Minibinder mutations against a Sphingobium nucleotidyl transferase domain

The starting design was an 89-residue helical minibinder set against a mostly helical face of a polymerase nucleotidyl transferase domain-containing protein from Sphingobium. All structures and outcomes here were computed, with each verdict coming from a modelled interface and none from an experiment.

Target: MVAEAEAINADATMIHTITLLAAFGSYLTDKEVLGDLDVAIQFKPRWTPENFDALKRQFAIDHPMPPSTRRDYFGRMFWPETKLRRRIKVGRGISLHDFSELEILGCPYRVVF

Starting binder: MTAREAVIEIMLKSASKRNRKQVETFVKQVEKADKDEFFEQIRYKVAYADFESLDGEFSALNKKLENIIEAAQSEEAGEDGIDFEELLQ

Predicted structure:
């Protein structure tokens, strides 16, 4: 997980930078974890007002939308974030949550990235 | 009603069951952003949604968001009496 976050942040074709990963839920107990690891993520855009059209076009070329995403207005809107989230999750048994969910819940967490 | 509230309301109202979680997550992220950052992110999202030709329902939704964003810029320039609730129609 941490190594993949480092790889994403080093990958010039991505247009967001991961700023935080935090483990929470059953991971913080001493109980055996039989399900997915609960992870909260925070990331920020790499673009500026001056370059976002160029980054937008290049990202669409480098990371084409699946047909189901292309057909859905909000699917299109959130494709860059969806791509990043899929890359973090793939093959890792992770339940990924936005960090704002932890702030609302007020639950304990451990920053790991 | 503020421009920020109008954007949030239209996005939550228009979200399908499939997209509801993504939209809610975005709203939570940007509710705490400063004003300039909030509208910068919305402008980028609207532009990305408009990457290729939009069909009728999507074109109408995209236009509503553009109108709210333009009205927010006019409010920044000192124009008073902007009715963001009317723009949601």
């Amino acid at each position: 997980m941490v190594a993949e976050a480092e790889a994403i942040n080093a990958d010039a074709t991505m247009i967001h930078t991961i700023t935080l990963l935090a483990a929470f839920g059953s991971y913080l107990t001493d109980k055996e974890v039989l399900g997915d690891l609960d992870v909260a993520i925070q990331f920020k855009p790499r673009w500026t007002p001056e370059n976002f059209d160029a980054l937008k076009r290049q990202f669409a070329i480098d990371h084409p939308m699946p047909p189901s995403t292309r057909r859905d207005y909000f699917g299109r809107m959130f494709w860059p974030e969806t791509k990043l989230r899929r890359r973090i999750k793939v093959g890792r048994g992770i339940s990924l949550h936005d960090f704002s969910e932890l702030e609302i819940l007020g639950c304990p967490y451990r920053v790991v990235f | 009603m503020t421009a920020r509230e109008a954007v949030i309301e239209i996005m939550l109202k228009s979200a399908s069951k499939r997209n509801r979680k993504q939209v809610e997550t975005f709203v939570k992220q940007v509710e705490k952003a400063d004003k300039d950052e909030f509208f910068e992110q919305i402008r980028y999202k609207v532009a990305y949604a408009d990457f290729e030709s939009l069909d009728g329902e999507f074109s109408a939704l995209n236009k509503k968001l553009e109108n709210i964003i333009e009205a927010a810029q006019s409010e920044e320039a000192g124009e008073d009496g902007i009715d963001f609730e009317e723009l949601l129609q």

The binder's first two helices covered target F74 and F78, with helix 2 running on toward target D98. Helix 3 lay across target W47, F52, K56 and M77, the following loop met target R76, and helix 4 rested on target Y73.

The first design was Q22K/K45L/Y48R. Binder Q22 had touched target F78 and T82, K45 had lain on target M77 and F78 with a salt bridge to E81, and Y48 had met target K56, W79 and P80. The result was a predicted loss. K22 kept its contacts, L45 gave up the salt bridge, and R48 paired with target E81 instead, beside W47 and F52. A charge among those rings may have been costly, but no mutation was tested separately.

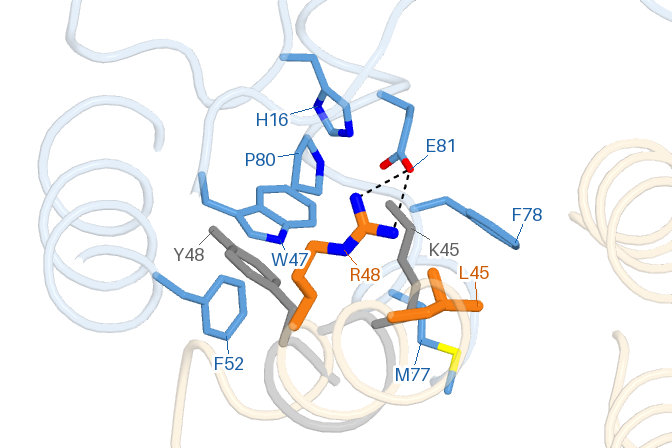
Y48R and K45L near target W47, F52, M77 and E81, with old side chains gray, new ones orange and target residues blue. Only one of the repeated predictions is pictured each time, with dashes for its possible hydrogen bonds; the text follows the consensus of the predictions, so the two can differ.

A47S changed a helix 3 alanine that sat against target F52. The prediction was essentially unchanged, so the starting design stayed the current lead. Serine added a hydrogen bond to target K56, which probably did little more than replace bonds to water.

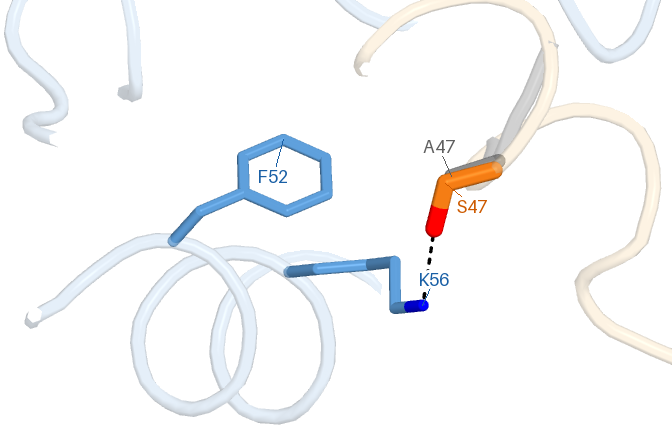
A47S beside target F52 and K56.

F51E replaced a helix 3 ring that lay on target A60 and M65. This brought a predicted gain and became the current lead. Glutamate settled against target K56. The patch is flanked by basic residues and may suit a polar side chain better than a bulky, greasy one.

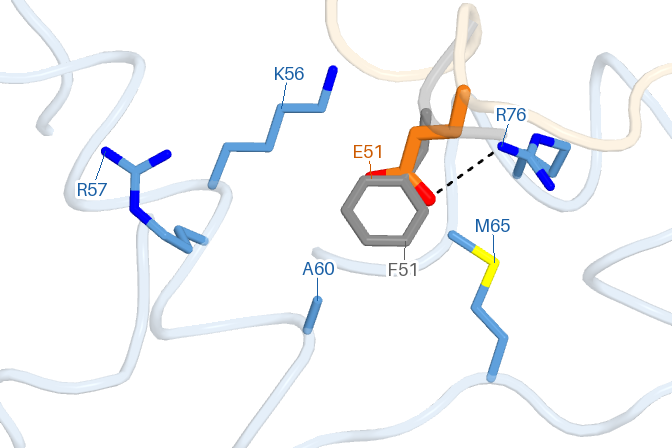
F51E among target K56, R57, A60 and M65.

Next came Y48I, at a tyrosine that in the current lead touched target W47, K56, M65, R76 and P80. It gave a predicted gain and was carried forward. Isoleucine contacted target W47, F52, K56, M77 and P80, and binder E51 now reached target R57. A compact hydrophobic side chain likely fitted this largely nonpolar pocket better than a long ring.

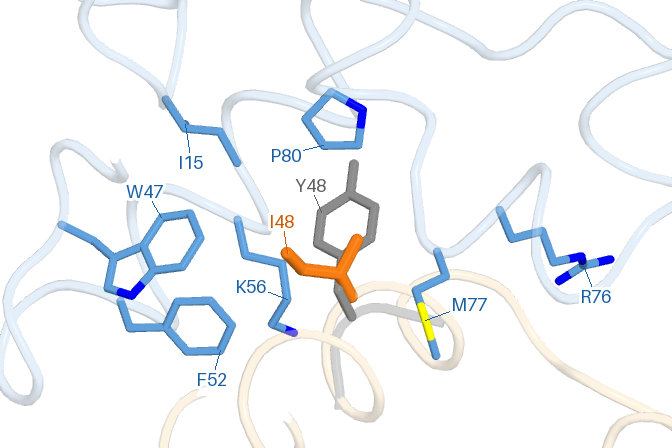
Y48I with target W47, F52, K56, M77 and P80.

In K28R/Q29R/A49F, binder K28 had grazed target I104, Q29 had hydrogen bonded to target D98, and A49 had nestled against target Y73 and M77. A predicted loss followed. R28 leaned on target I104, R29 hardly reached target D98, and F49 added target R76 and a backbone bond to K56. Binder I48 lost target W47 and K56, so the new ring may have displaced helix 3, though the other mutations could have contributed.

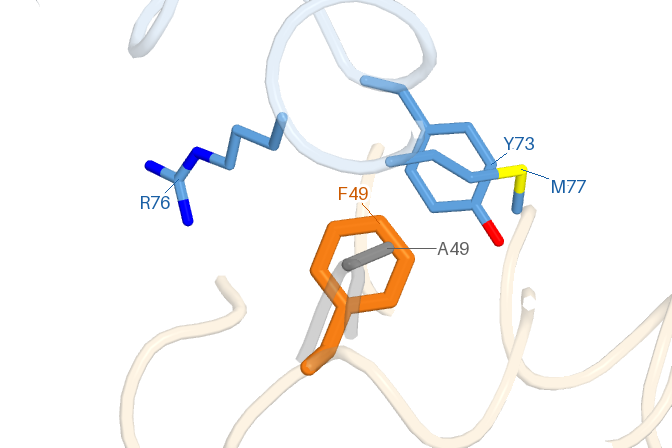
A49F against target Y73, R76 and M77.

Q29K altered the helix 2 glutamine bonded to target D98. It was neutral in the prediction and was not kept. Lysine formed a salt bridge with target D98 and touched S100, apparently an even trade between polar contacts.

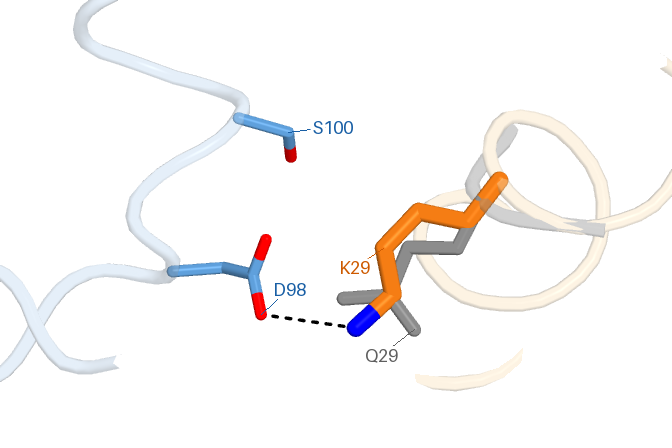
Q29K near target D98 and S100.

F26L changed the helix 2 phenylalanine resting on target F78. The predicted loss was large. Leucine still touched target F78, but more distant contacts disappeared, including the backbone bond from binder S53 to target R76. The full ring may be needed to pair with target F78 or to brace the binder's helices.

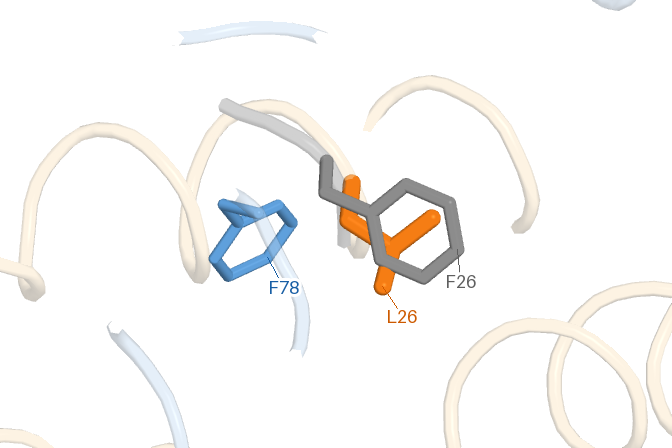
F26L next to target F78.

A47D returned to the binder alanine, which now touched target F52 and K56. The prediction barely moved, and alanine stayed. Aspartate kept target F52 but lost K56 and came close to the like charge of target D53. This position seemed tolerant of small polar residues.

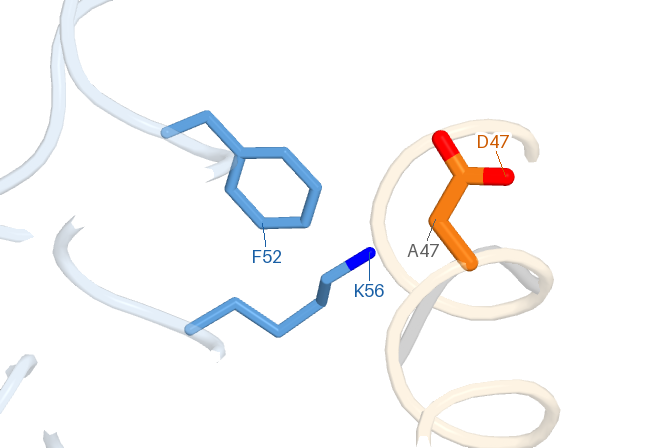
A47D beside target F52 and K56.

K45E/E51P/L54W changed the lysine paired with target E81, the glutamate now paired with target K56, and a loop leucine lying on target Y73 and R76. It produced a large predicted loss, and the binder could not be placed reliably. An acid facing target E81, a proline in helix 3 and a bulky loop residue were all plausible causes.

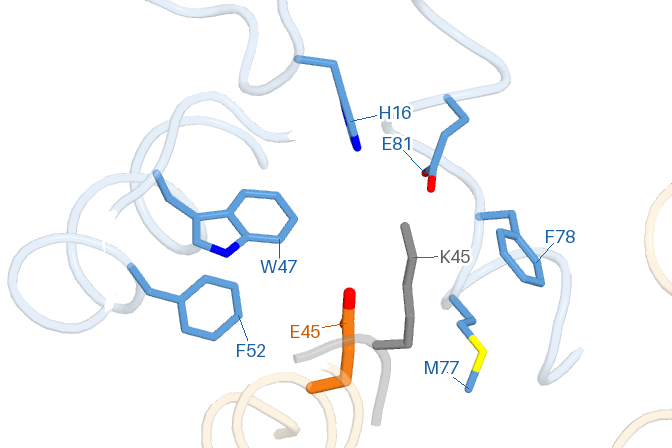
K45E, with the variant laid onto the earlier design's pose, near target M77, F78 and E81.

K45F/F58L/L61Y combined a change at the same lysine with changes in helix 4, where binder F58 had covered target R71, D72 and Y73, and L61 had touched target Y73. This too was a large predicted loss. The model found no dependable binding arrangement, so contacts could not explain the result.

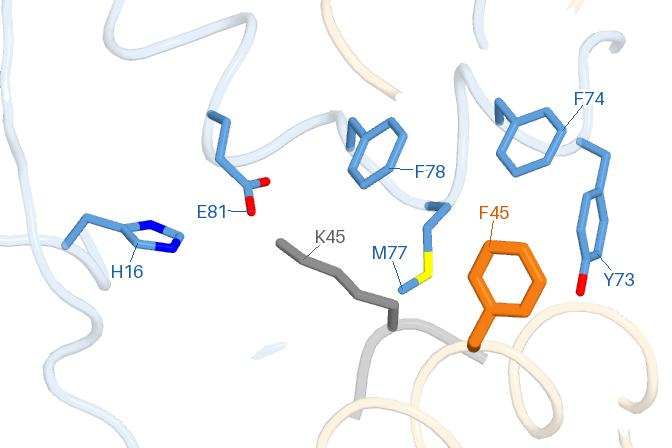
K45F with target H16, M77, F78 and E81.

I48Q replaced the isoleucine in the pocket formed by target W47, F52, K56, M77 and P80. The model returned a predicted loss. Glutamine retained only target M77 and P80, suggesting that the pocket's aromatic wall favored a nonpolar partner.

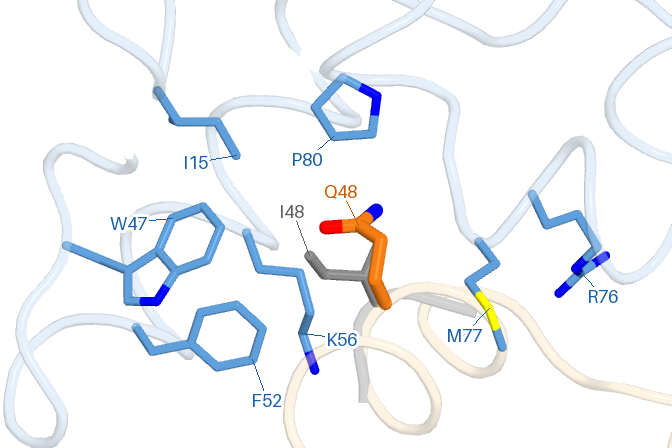
I48Q among target W47, F52, M77 and P80.

T25I/K45Y/F58I involved binder T25 against target D98, K45 against target M77, F78 and E81, and F58 against target R71, D72 and Y73. Together they made a predicted gain and became the current lead. I25 and I58 kept their predecessors' partners. Y45 stayed on target M77 and F78, added W47, and hydrogen bonded to target H16 and E81, while binder Q22 also bonded to target E81. A ring with a polar tip plausibly suits that mixed surface, but the gain belonged to the set.

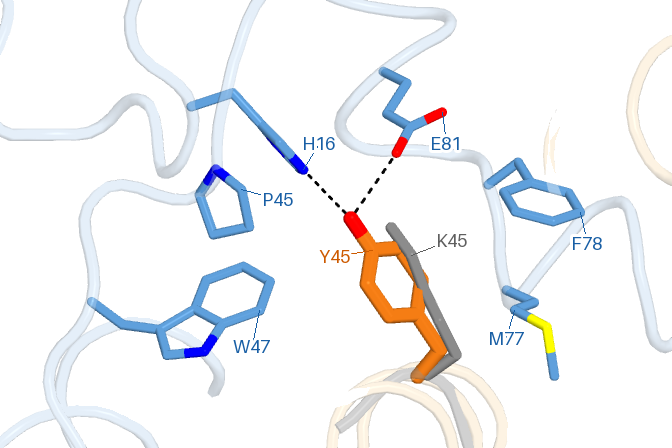
K45Y among target H16, W47, M77, F78 and E81.

E51S shortened the glutamate that touched target K56, R57 and A60 and formed a salt bridge with K56. There was no clear predicted change, and glutamate was retained. Serine touched only target K56. The salt bridge thus looked dispensable, and the earlier F51E gain probably came mainly from removing phenylalanine.

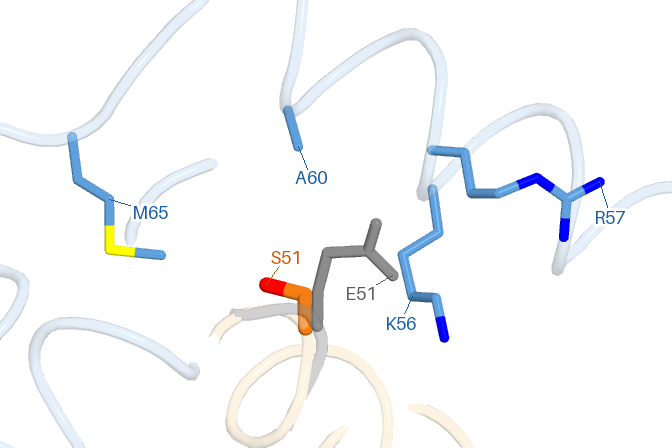
E51S near target K56, R57 and A60.

In V46A/L54T/N67Q, binder V46 had only brushed target Y73 and M77, L54 had rested on target R76, and N67 had no lasting target contact. The combination came out as a predicted loss. A46 and Q67 remained about as remote as before, but T54 let go of target R76, and binder Y45 lost target F78. The loop mutation was a reasonable suspect, although a smaller residue at 46 could also have loosened the binder's own packing.

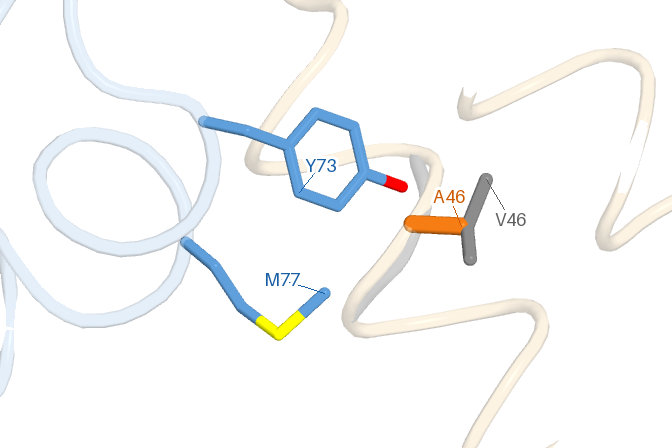
V46A near target Y73 and M77.

Q29K/A47S/E52G revisited the binder residues facing target D98 and F52. It also removed loop residue E52, which had touched target M65, formed a salt bridge with R70 and made a backbone bond to R76. The prediction held about level, leaving the current lead in place. K29 paired with target D98, S47 bonded to target K56, and G52 scarcely met target R76. Binder E51 picked up a backbone bond to target R76, which may have compensated.

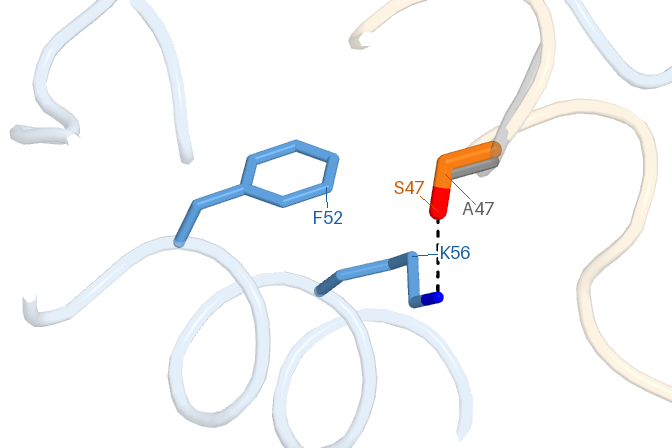
A47S with target F52 and K56.

Y45I/I48F/E51L changed the helix 3 residues that bonded to target H16 and E81, filled the pocket by target W47 and F52, and paired with target K56. A large predicted loss resulted. I45 touched only target Y73 and M77, F48 extended to target I15 while leaving K56, and L51 lay on target K56, A60 and M65. Lost hydrogen bonds, a crowded pocket and renewed hydrophobic bulk at 51 could each have contributed.

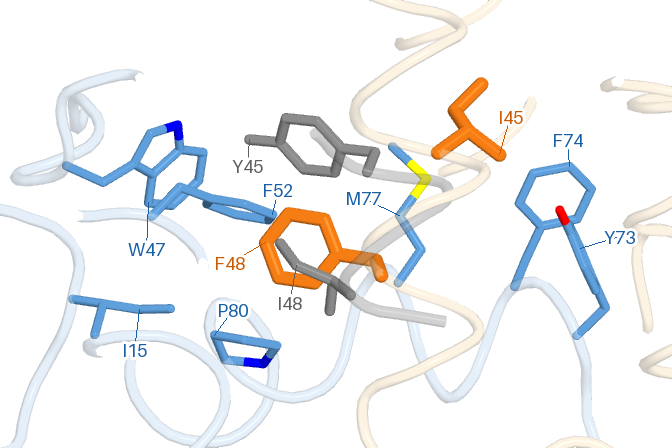
I48F and Y45I among target I15, W47, F52, Y73 and M77.

Y45K/I48Y/I58F restored starting residues at the binder positions facing target H16 and E81, the W47 pocket, and Y73. The outcome was a large predicted loss. K45 regained its salt bridge to target E81 but lost H16 and W47, Y48 left target W47 and F52, and F58 kept the same partners. This agreed with the earlier preference for I48, and suggested that I25, still present, could not sustain the improvement alone.

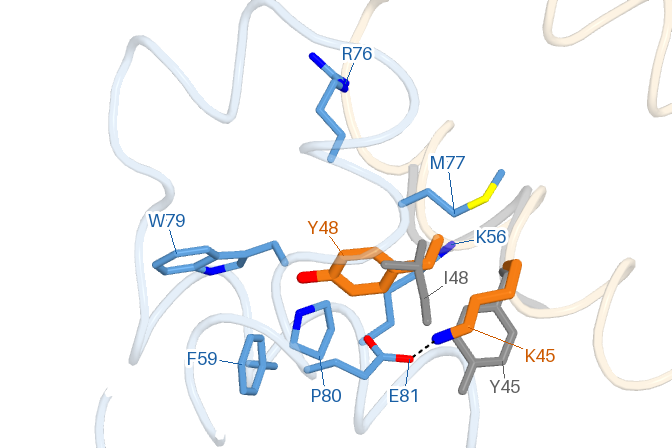
I48Y and Y45K near target K56, R76, M77, P80 and E81.

L54R changed the loop leucine resting on target R76. It registered a predicted loss. Arginine made no stable target contact, binder E52 lost target M65 and R70, and binder Y45 lost target F78. Leucine probably seats the loop against the nonpolar stem of target R76, a role that neither threonine nor another positive charge filled.

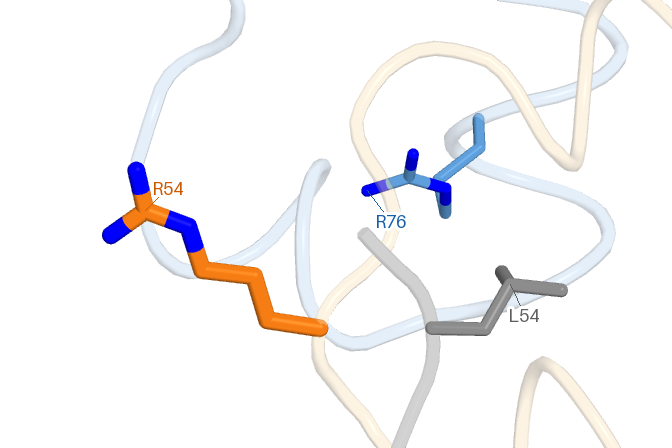
L54R beside target R76.

The best design overall carried T25I/K45Y/Y48I/F51E/F58I. It represented a large predicted gain over the start, and its interface was modelled with confidence.

Final binder: MTAREAVIEIMLKSASKRNRKQVEIFVKQVEKADKDEFFEQIRYYVAIADEESLDGEISALNKKLENIIEAAQSEEAGEDGIDFEELLQ

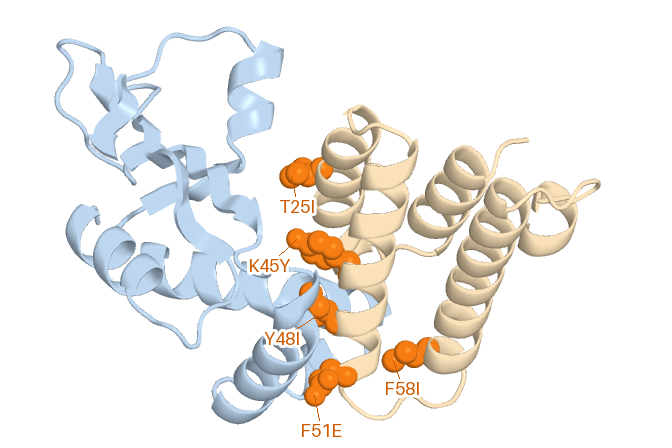
The whole final complex, with the target pale blue, the binder pale orange and side chains that differ from the start as orange spheres.

For this target, the predictions favored a closely fitted hydrophobic center. The best support from single mutations was for phenylalanine at binder position 26 against target F78, isoleucine at 48 in the pocket of target W47, F52, M77 and P80, and leucine at 54 against target R76. Tyrosine at 45, reaching target H16 and E81, was favored as part of a set with isoleucines at 25 and 58. Position 51 did well with glutamate or serine, while 29 and 47 tolerated some polar substitutions without benefit.

The predictions argued against shrinking F26 to leucine, placing glutamine or tyrosine at 48, keeping phenylalanine at 51, or putting arginine at 54. A ring at 49 was also suspect, though tried only in combination. Extra polar contacts at the edge of the interface did little on their own, so side-chain fit at the center appeared to matter more.